Scientist: This site on a PqqD family protein from Knoellia mixes exposed hydrophobic side chains with charged ones, on strands beside a helix. How can a nanobody cover the greasy parts while satisfying the polar groups around them?

The target is: MKVQRRQDQVVDWLSRDGETIVLARRSIVRLSDVGAAVFALTERPVDIEDLARGLEAEFGPPGSGSALAATTDAVTELVRHGVVRRSE

The starting nanobody is: QVQLQESGGGLVQAGGSLRLSCAASGRTSSIQVVGWFRQAPGKEREFVAAVFLSNGITYNADSVKGRFTISRDNAKNTVSLQMNSLKPEDTAVYYCAALLKGSSTNSTLDYWGQGTQVTVSS

In silico complex, binder last:
Amino acid sequence: MKVQRRQDQVVDWLSRDGETIVLARRSIVRLSDVGAAVFALTERPVDIEDLARGLEAEFGPPGSGSALAATTDAVTELVRHGVVRRSE
Amino acid sequence: QVQLQESGGGLVQAGGSLRLSCAASGRTSSIQVVGWFRQAPGKEREFVAAVFLSNGITYNADSVKGRFTISRDNAKNTVSLQMNSLKPEDTAVYYCAALLKGSSTNSTLDYWGQGTQVTVSS
Repeated sequence: MKVQRRQDQVVDWLSRDGETIVLARRSIVRLSDVGAAVFALTERPVDIEDLARGLEAEFGPPGSGSALAATTDAVTELVRHGVVRRSE
Repeated sequence: QVQLQESGGGLVQAGGSLRLSCAASGRTSSIQVVGWFRQAPGKEREFVAAVFLSNGITYNADSVKGRFTISRDNAKNTVSLQMNSLKPEDTAVYYCAALLKGSSTNSTLDYWGQGTQVTVSS
């Protein structure tokens, strides 16, 4: 499974002072720190296991559960906001 | 709580101009971004323009760049959309929406106005 930024929906974004705000065709979304890292790492398609390793390298292991499980939850939330999509 | 109300819509000929206003009331100091969206009949709602209230940085969708200008008046708690060189394709209901200053979680637009109709005749 790969994750990629919804290039067809993202119009632009602004990142500063640790905050990322995505301007999309149907909404405006302020991203959490983890959400912003997912967004930054998925300009091109990324395997979800590689994404999880990248997030763990940046933020450390999650407080509970696996890094892959936490990454999957973060991706699911950004899919719901229309910021990223899953693909094969 | 925040309430938003649009005004300034109407009927105009192609090439004409309109100025929309979005008046905010309630806890207006909590608003971070105001955006304009539009929805034409049978189409999904689409982004038009946004302004960040703290610093005035703006962004316009490509389809309206050079024709529409979003601006803020923090003293009056209003955001305006100046729409010039209007085309029939700009016909839609225009909504303003607000993103509040927030928590550390992902957040999206919390408050929407009721909409104002813009109709551009050829």

Colleague: Everything we say about structures and binding comes from computed predictions, not measurements. Numbering runs sequentially along each chain, without an antibody scheme.

Scientist: The first step is V33I in CDR1, A50G in CDR2 and S103L in CDR3. V33 grazes target I21 and I28, A50 grazes I28, and S103 grazes R30. What happens?

Colleague: The predicted effect is negative, so the starting design stays. I33 packs against target I21 and I28, L103 remains peripheral, and G50 loses contact. Removing the alanine methyl may cost more than the isoleucine adds, but neither is tested alone.

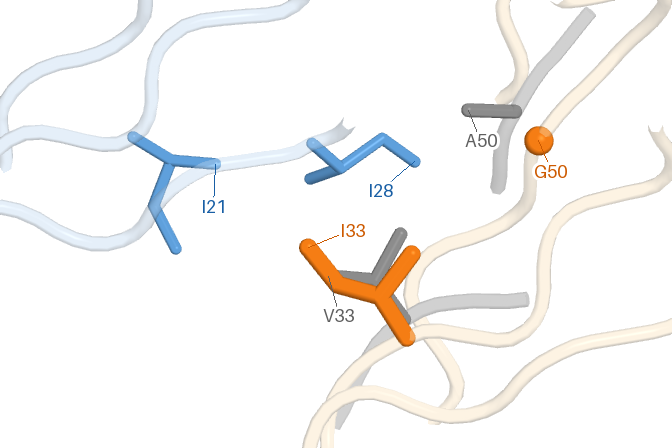
V33I and A50G beside target I21 and I28, with old side chains gray, new ones orange and target residues blue. In every panel, a dashed line is a polar contact in that particular model; the text goes by what most predictions agree on, which may be fewer bonds.

Scientist: What about Q32Y with T108L? In CDR1, Q32 hydrogen-bonds to target E19 and R30. In CDR3, T108 bonds to target S27 and the I28 backbone, and rests against H81.

Colleague: The pair is predicted to be severely damaging. No reliable binding arrangement emerges, so there are no new contacts to interpret. Both substitutions put bulk where smaller polar groups fit, which could be the trouble.

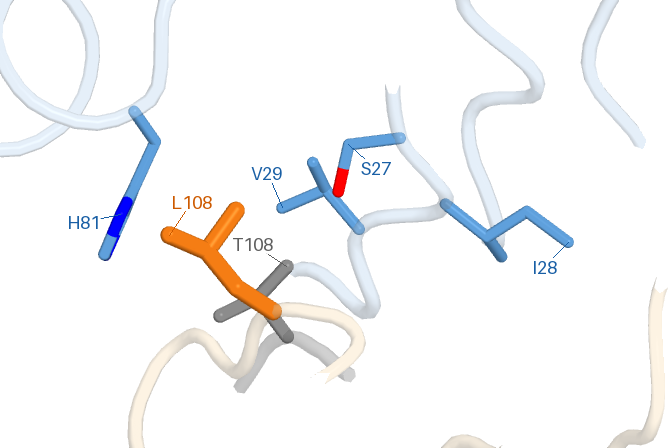
T108L with target S27, I28, V29 and H81.

Scientist: Next come S54P and I57V in CDR2, with L100G in CDR3. S54 has no lasting contact, I57 brushes target R16, and the L100 backbone bonds to target R30.

Colleague: This is expected to be a weaker binder. None of the new residues holds a contact, and binder Q32 also loses its bond to target R30. Glycine may leave the loop too flexible to present its backbone to that arginine.

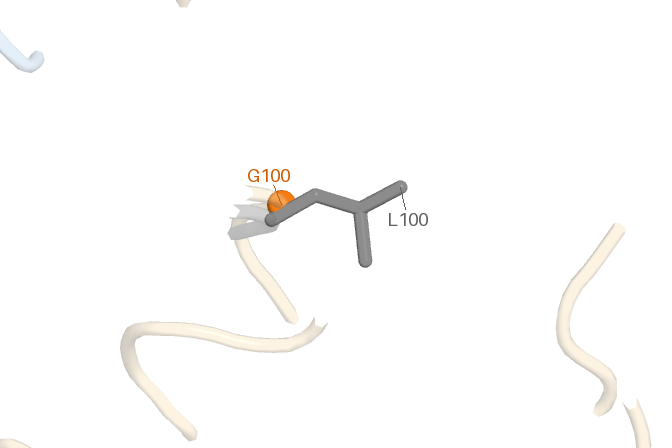
L100G, with no target residue near enough to draw.

Scientist: And Y59N with S107G? In CDR2, Y59 lies against target D12 and L23. In CDR3, S107 makes two bonds to target R30, one between backbones.

Colleague: That is predicted to be advantageous and becomes the best design so far. N59 hydrogen-bonds to target D12 while still touching L23. G107 keeps the backbone pairing, and binder L99 and T105 now engage R30, although Q32 lets go. A polar partner for the aspartate may help, as may a loop that can settle closer.

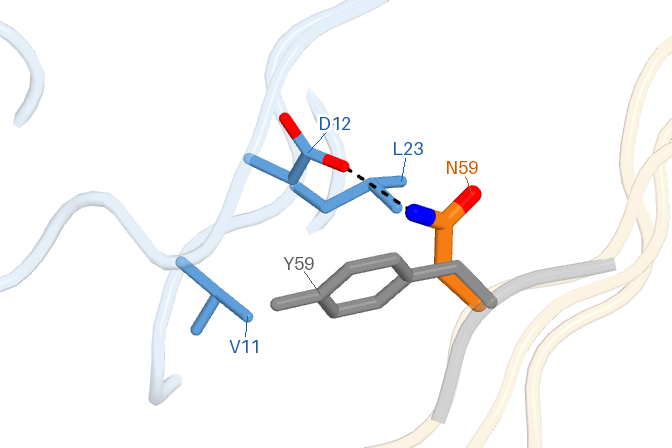
Y59N near target V11, D12 and L23.

Scientist: From there, take S54E, N59K and N106E. S54 is still free, N59 has that bond to target D12, and N106 in CDR3 bonds to target S32 and touches E77.

Colleague: The predicted effect is positive, and all three carry forward. K59 forms a salt bridge with target D12 and keeps L23, while E54 touches nothing steadily. E106 bonds to target H81 but sits near the like-charged E77. Lysine plausibly suits its spot, offering a charge for the aspartate and a hydrocarbon stem for the leucine.

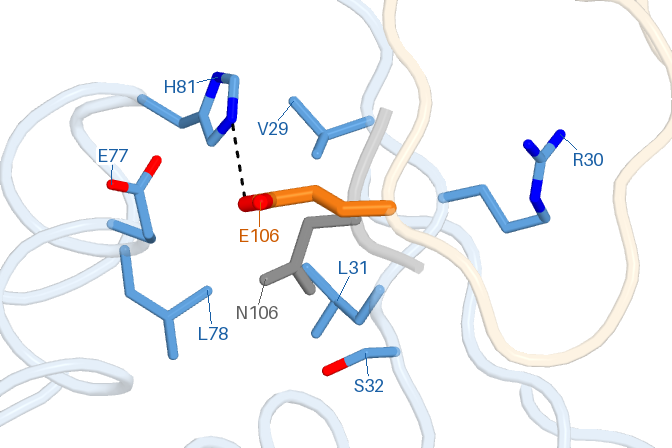
N106E among target residues including S32, E77 and H81.

Scientist: How about N55L, I57P and S104N? In CDR2, N55 rests on target R16 and I57 on L14, while S104 in CDR3 skims target S32 and D33.

Colleague: They are predicted to be tolerated, without a gain, so they aren't kept. N104 adds hydrogen bonds to target D33, P57 retains L14, and L55 loosens from R16. Exposed hydrogen bonds may gain little over bonds to water, or losses elsewhere may offset them.

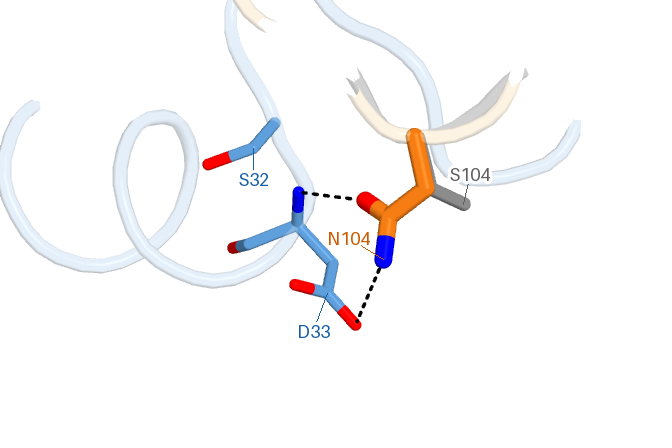
S104N beside target S32 and D33.

Scientist: Then N55D with T108S, where N55 contacts target R16 and T108 contacts target H81?

Colleague: The predicted effect is neutral, and the best design so far stands. D55 makes a salt bridge with target R16, but S108 only brushes its neighbors and binder E106 loses its bond to H81. These changes may cancel.

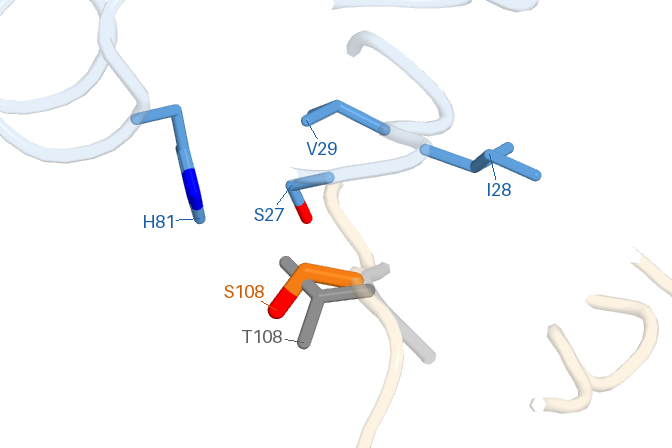
T108S facing target S27, I28, V29 and H81.

Scientist: Consider V33I, K59T and L99F. V33 and CDR3's L99 both touch target I21, and K59 pairs with target D12.

Colleague: Expect a much weaker binder. T59 keeps target L23 but loses the salt bridge, F99 lies against R30 instead of I21, and I33 adds I28. The lost charge pair and the rearranged hydrophobic packing are both plausible causes.

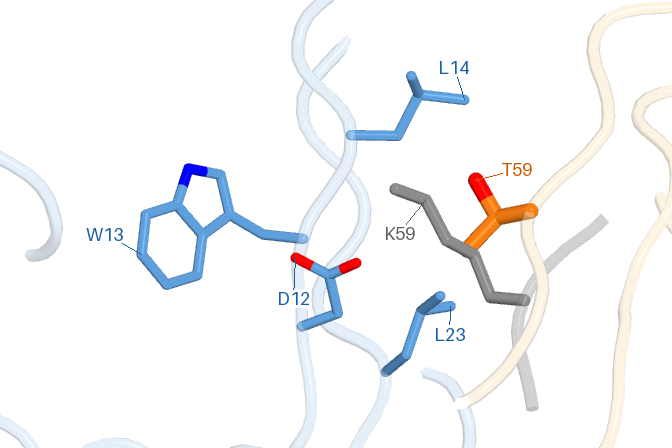
K59T with target D12, W13, L14 and L23.

Scientist: What of L100F and T105I? Both CDR3 residues bond to target R30 through their backbones.

Colleague: These are predicted to be tolerated, though they aren't adopted. Both backbone bonds survive, which suggests that these side chains can vary provided the main chain stays in place.

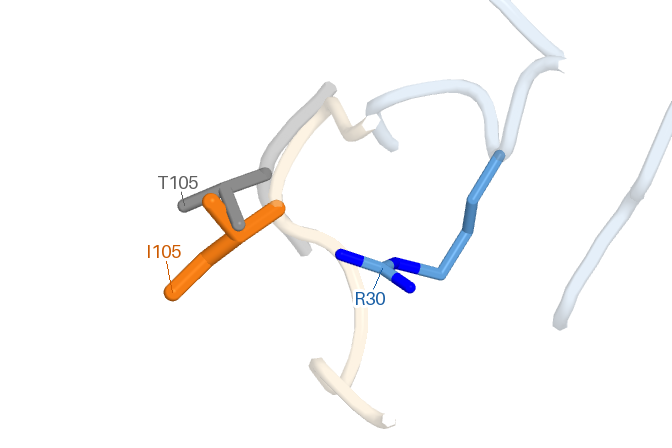
T105I next to target R30.

Scientist: Now V33I with G107N. V33 touches target I21, and G107 pairs with the backbone of target R30.

Colleague: The combination is predicted to be damaging. N107 keeps the pairing and I33 adds target I28, but binder Q32, A50 and N55 lose packing against I21, L23 and R16, respectively. Extra volume at either position may shift how the nanobody sits.

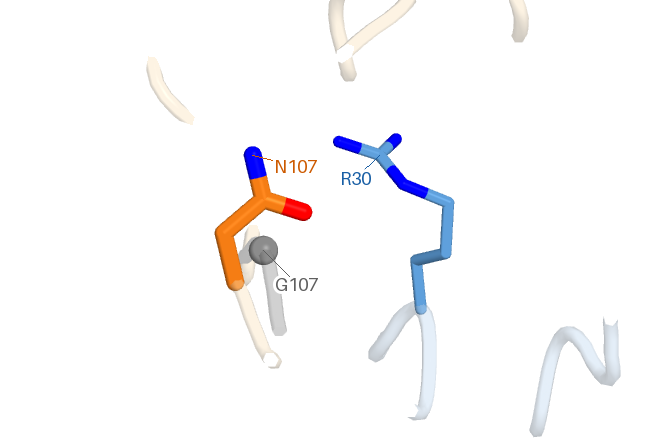
G107N alongside target R30.

Scientist: Suppose CDR3 takes G102Q, G107L and L109Y. G102 skims target E19 and R30, G107 has its backbone pairing, and L109 covers target S27 and I28.

Colleague: The predicted effect is strongly negative, and the model finds no dependable placement for the nanobody. All three residues grow, so crowding is a reasonable guess, but no contacts are available to confirm it.

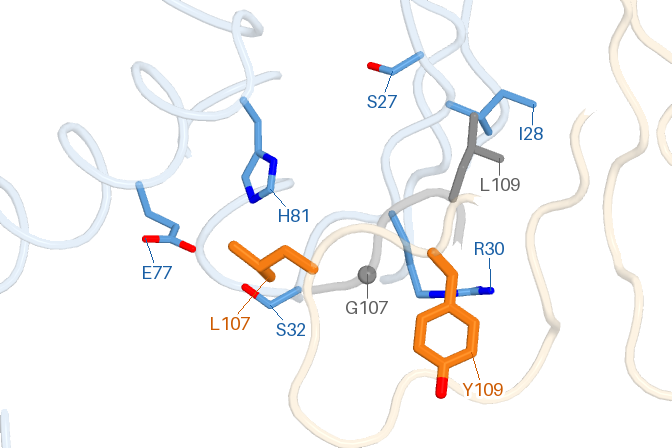
G107L and L109Y near target residues including S27, I28 and R30.

Scientist: And Q32F with L100Y? Here Q32 bonds to target E19 and R30 and touches I21, while the L100 backbone bonds to R30.

Colleague: This is expected to be a far weaker binder. F32 still touches target I21 but cannot make the glutamine's hydrogen bonds, whereas Y100 keeps its backbone bond. Since phenylalanine at 100 is tolerated, suspicion falls mainly on Q32F, without proof.

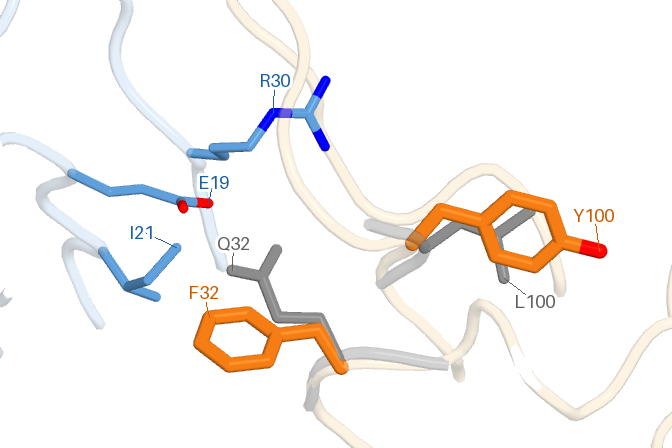
Q32F and L100Y with target E19, I21 and R30.

Scientist: Another step combines E106T, T108D and L109V. E106 bonds to target H81 near E77, T108 touches H81, and L109 lies on target S27 and I28.

Colleague: Together they are predicted to be advantageous, giving a new best design so far. T106 nestles against target L31, E77 and H81 and bonds to the S32 backbone. D108 bonds to H81, and V109 keeps its packing while adding a backbone pairing with I28. Relief of charge repulsion and a closer fit along the strand could both contribute.

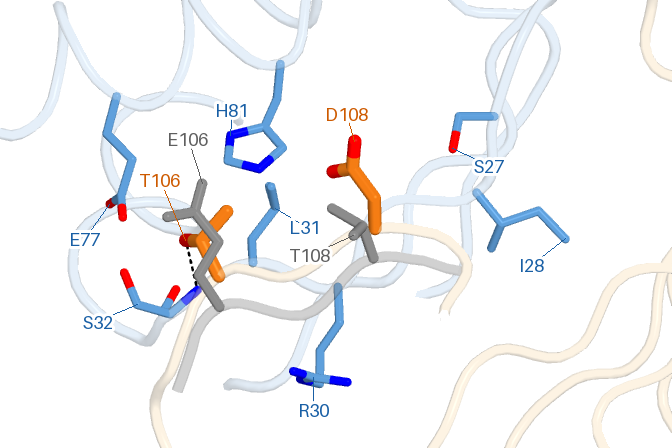
E106T and T108D amid target residues including L31, S32, E77 and H81.

Scientist: On that design, what do L99I, S104P and T105V do? L99 now touches target I21, I28 and R30, S104 grazes target S32, and T105 bonds twice to R30.

Colleague: Their predicted effect is negative. I99 reaches only target I28, V105 loses both bonds to R30, and P104 stays marginal. Leucine's shape and threonine's hydroxyl may matter here, though the earlier tolerance of T105I argues against a strict need for the hydroxyl.

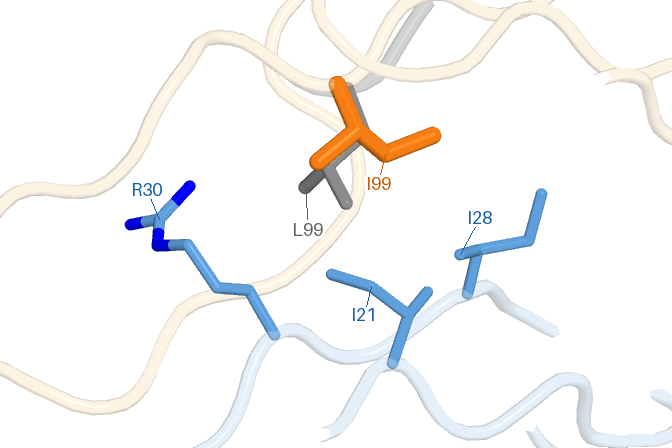
L99I beside target I21, I28 and R30.

Scientist: Try A50L, L99T and T105S. A50 touches target L23, and the other two start from the same contacts as before.

Colleague: That set is predicted to be highly damaging. L50 adds target I28, but binder T99 and V33 both lose I21 and I28, and S105 no longer bonds to R30. A new salt bridge from binder D110 to R30 doesn't rescue it. Disrupted packing over the two isoleucines seems a likely cost.

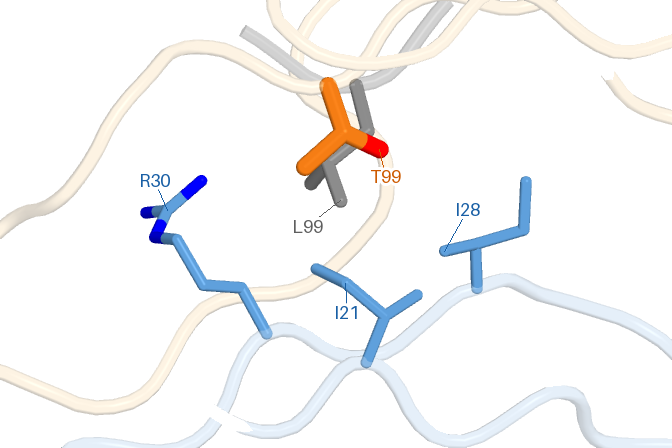
L99T with target I21, I28 and R30.

Scientist: What about V33F with N55D? V33 sits on target I21 and I28, while N55 now only brushes target L14 and R16.

Colleague: A much weaker binder is expected. F33 holds no stable contact, and binder A50 and F52 lose target L23, although D55 pairs with R16. Because N55D is tolerated in an earlier combination, the likelier problem is a ring too large for valine's space.

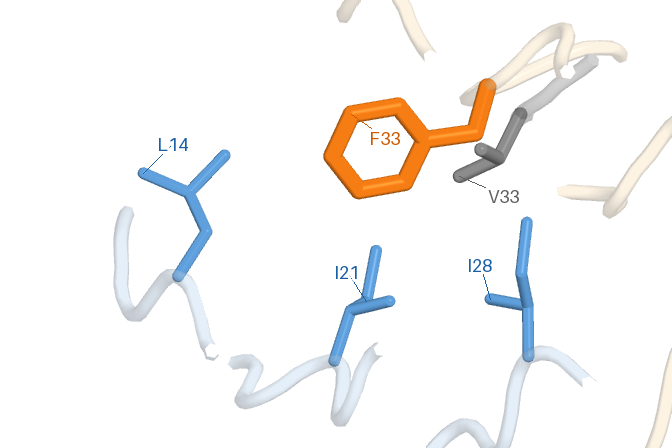
V33F near target L14, I21 and I28.

Scientist: Then K59N, G102A and T106H? K59 has its salt bridge to target D12, G102 skims target E19 and R30, and T106 bonds to the target S32 backbone beside the helix.

Colleague: The predicted effect is sharply negative. N59 trades the salt bridge for a hydrogen bond, H106 keeps the packing but loses the bond to target S32, and A102 changes little. Either lost interaction could matter.

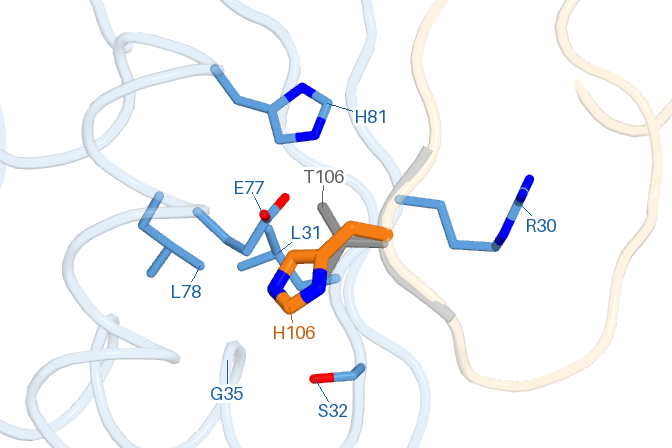
T106H among target residues including L31, S32, E77 and H81.

Scientist: Which design comes out best overall?

Colleague: The one carrying S54E, Y59K, N106T, S107G, T108D and L109V relative to the start. It is expected to be a much stronger binder, and its interface is modelled with confidence.

Its sequence is: QVQLQESGGGLVQAGGSLRLSCAASGRTSSIQVVGWFRQAPGKEREFVAAVFLENGITKNADSVKGRFTISRDNAKNTVSLQMNSLKPEDTAVYYCAALLKGSSTTGDVDYWGQGTQVTVSS

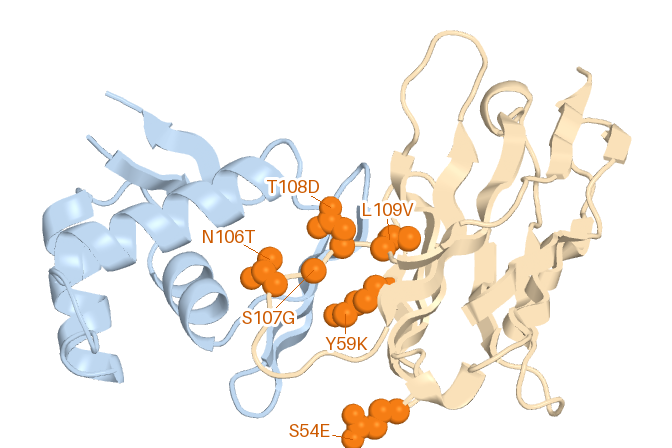
The whole final complex, with the target pale blue, the binder pale orange and side chains that differ from the start as orange spheres.

Scientist: So what does this target want from a binder?

Colleague: The predictions favor modest hydrophobic side chains over its strands: binder V33 and L99 on target I21 and I28, A50 on L23, and the larger F52 spanning L14, I21 and L23. The framework contributes too, though it is never varied. F37 and F47 pack around the target's R25 and R26 loop, and E46 and E44 pair with those arginines.

Around that core, they favor matched polar partners: lysine at binder 59 for target D12, glutamine at 32 for E19, and a small polar residue at 108 for H81. In CDR3, they favor neutral threonine at 106 beside target E77, with glycine at 107 and valine at 109 pairing with the backbones of target R30 and I28.

Since the substitutions come in groups, individual roles remain inferences. Still, the predictions argue against aromatic rings at binder 32 or 33, bulk at 107 through 109, replacing L99, and giving up the positive charge at 59.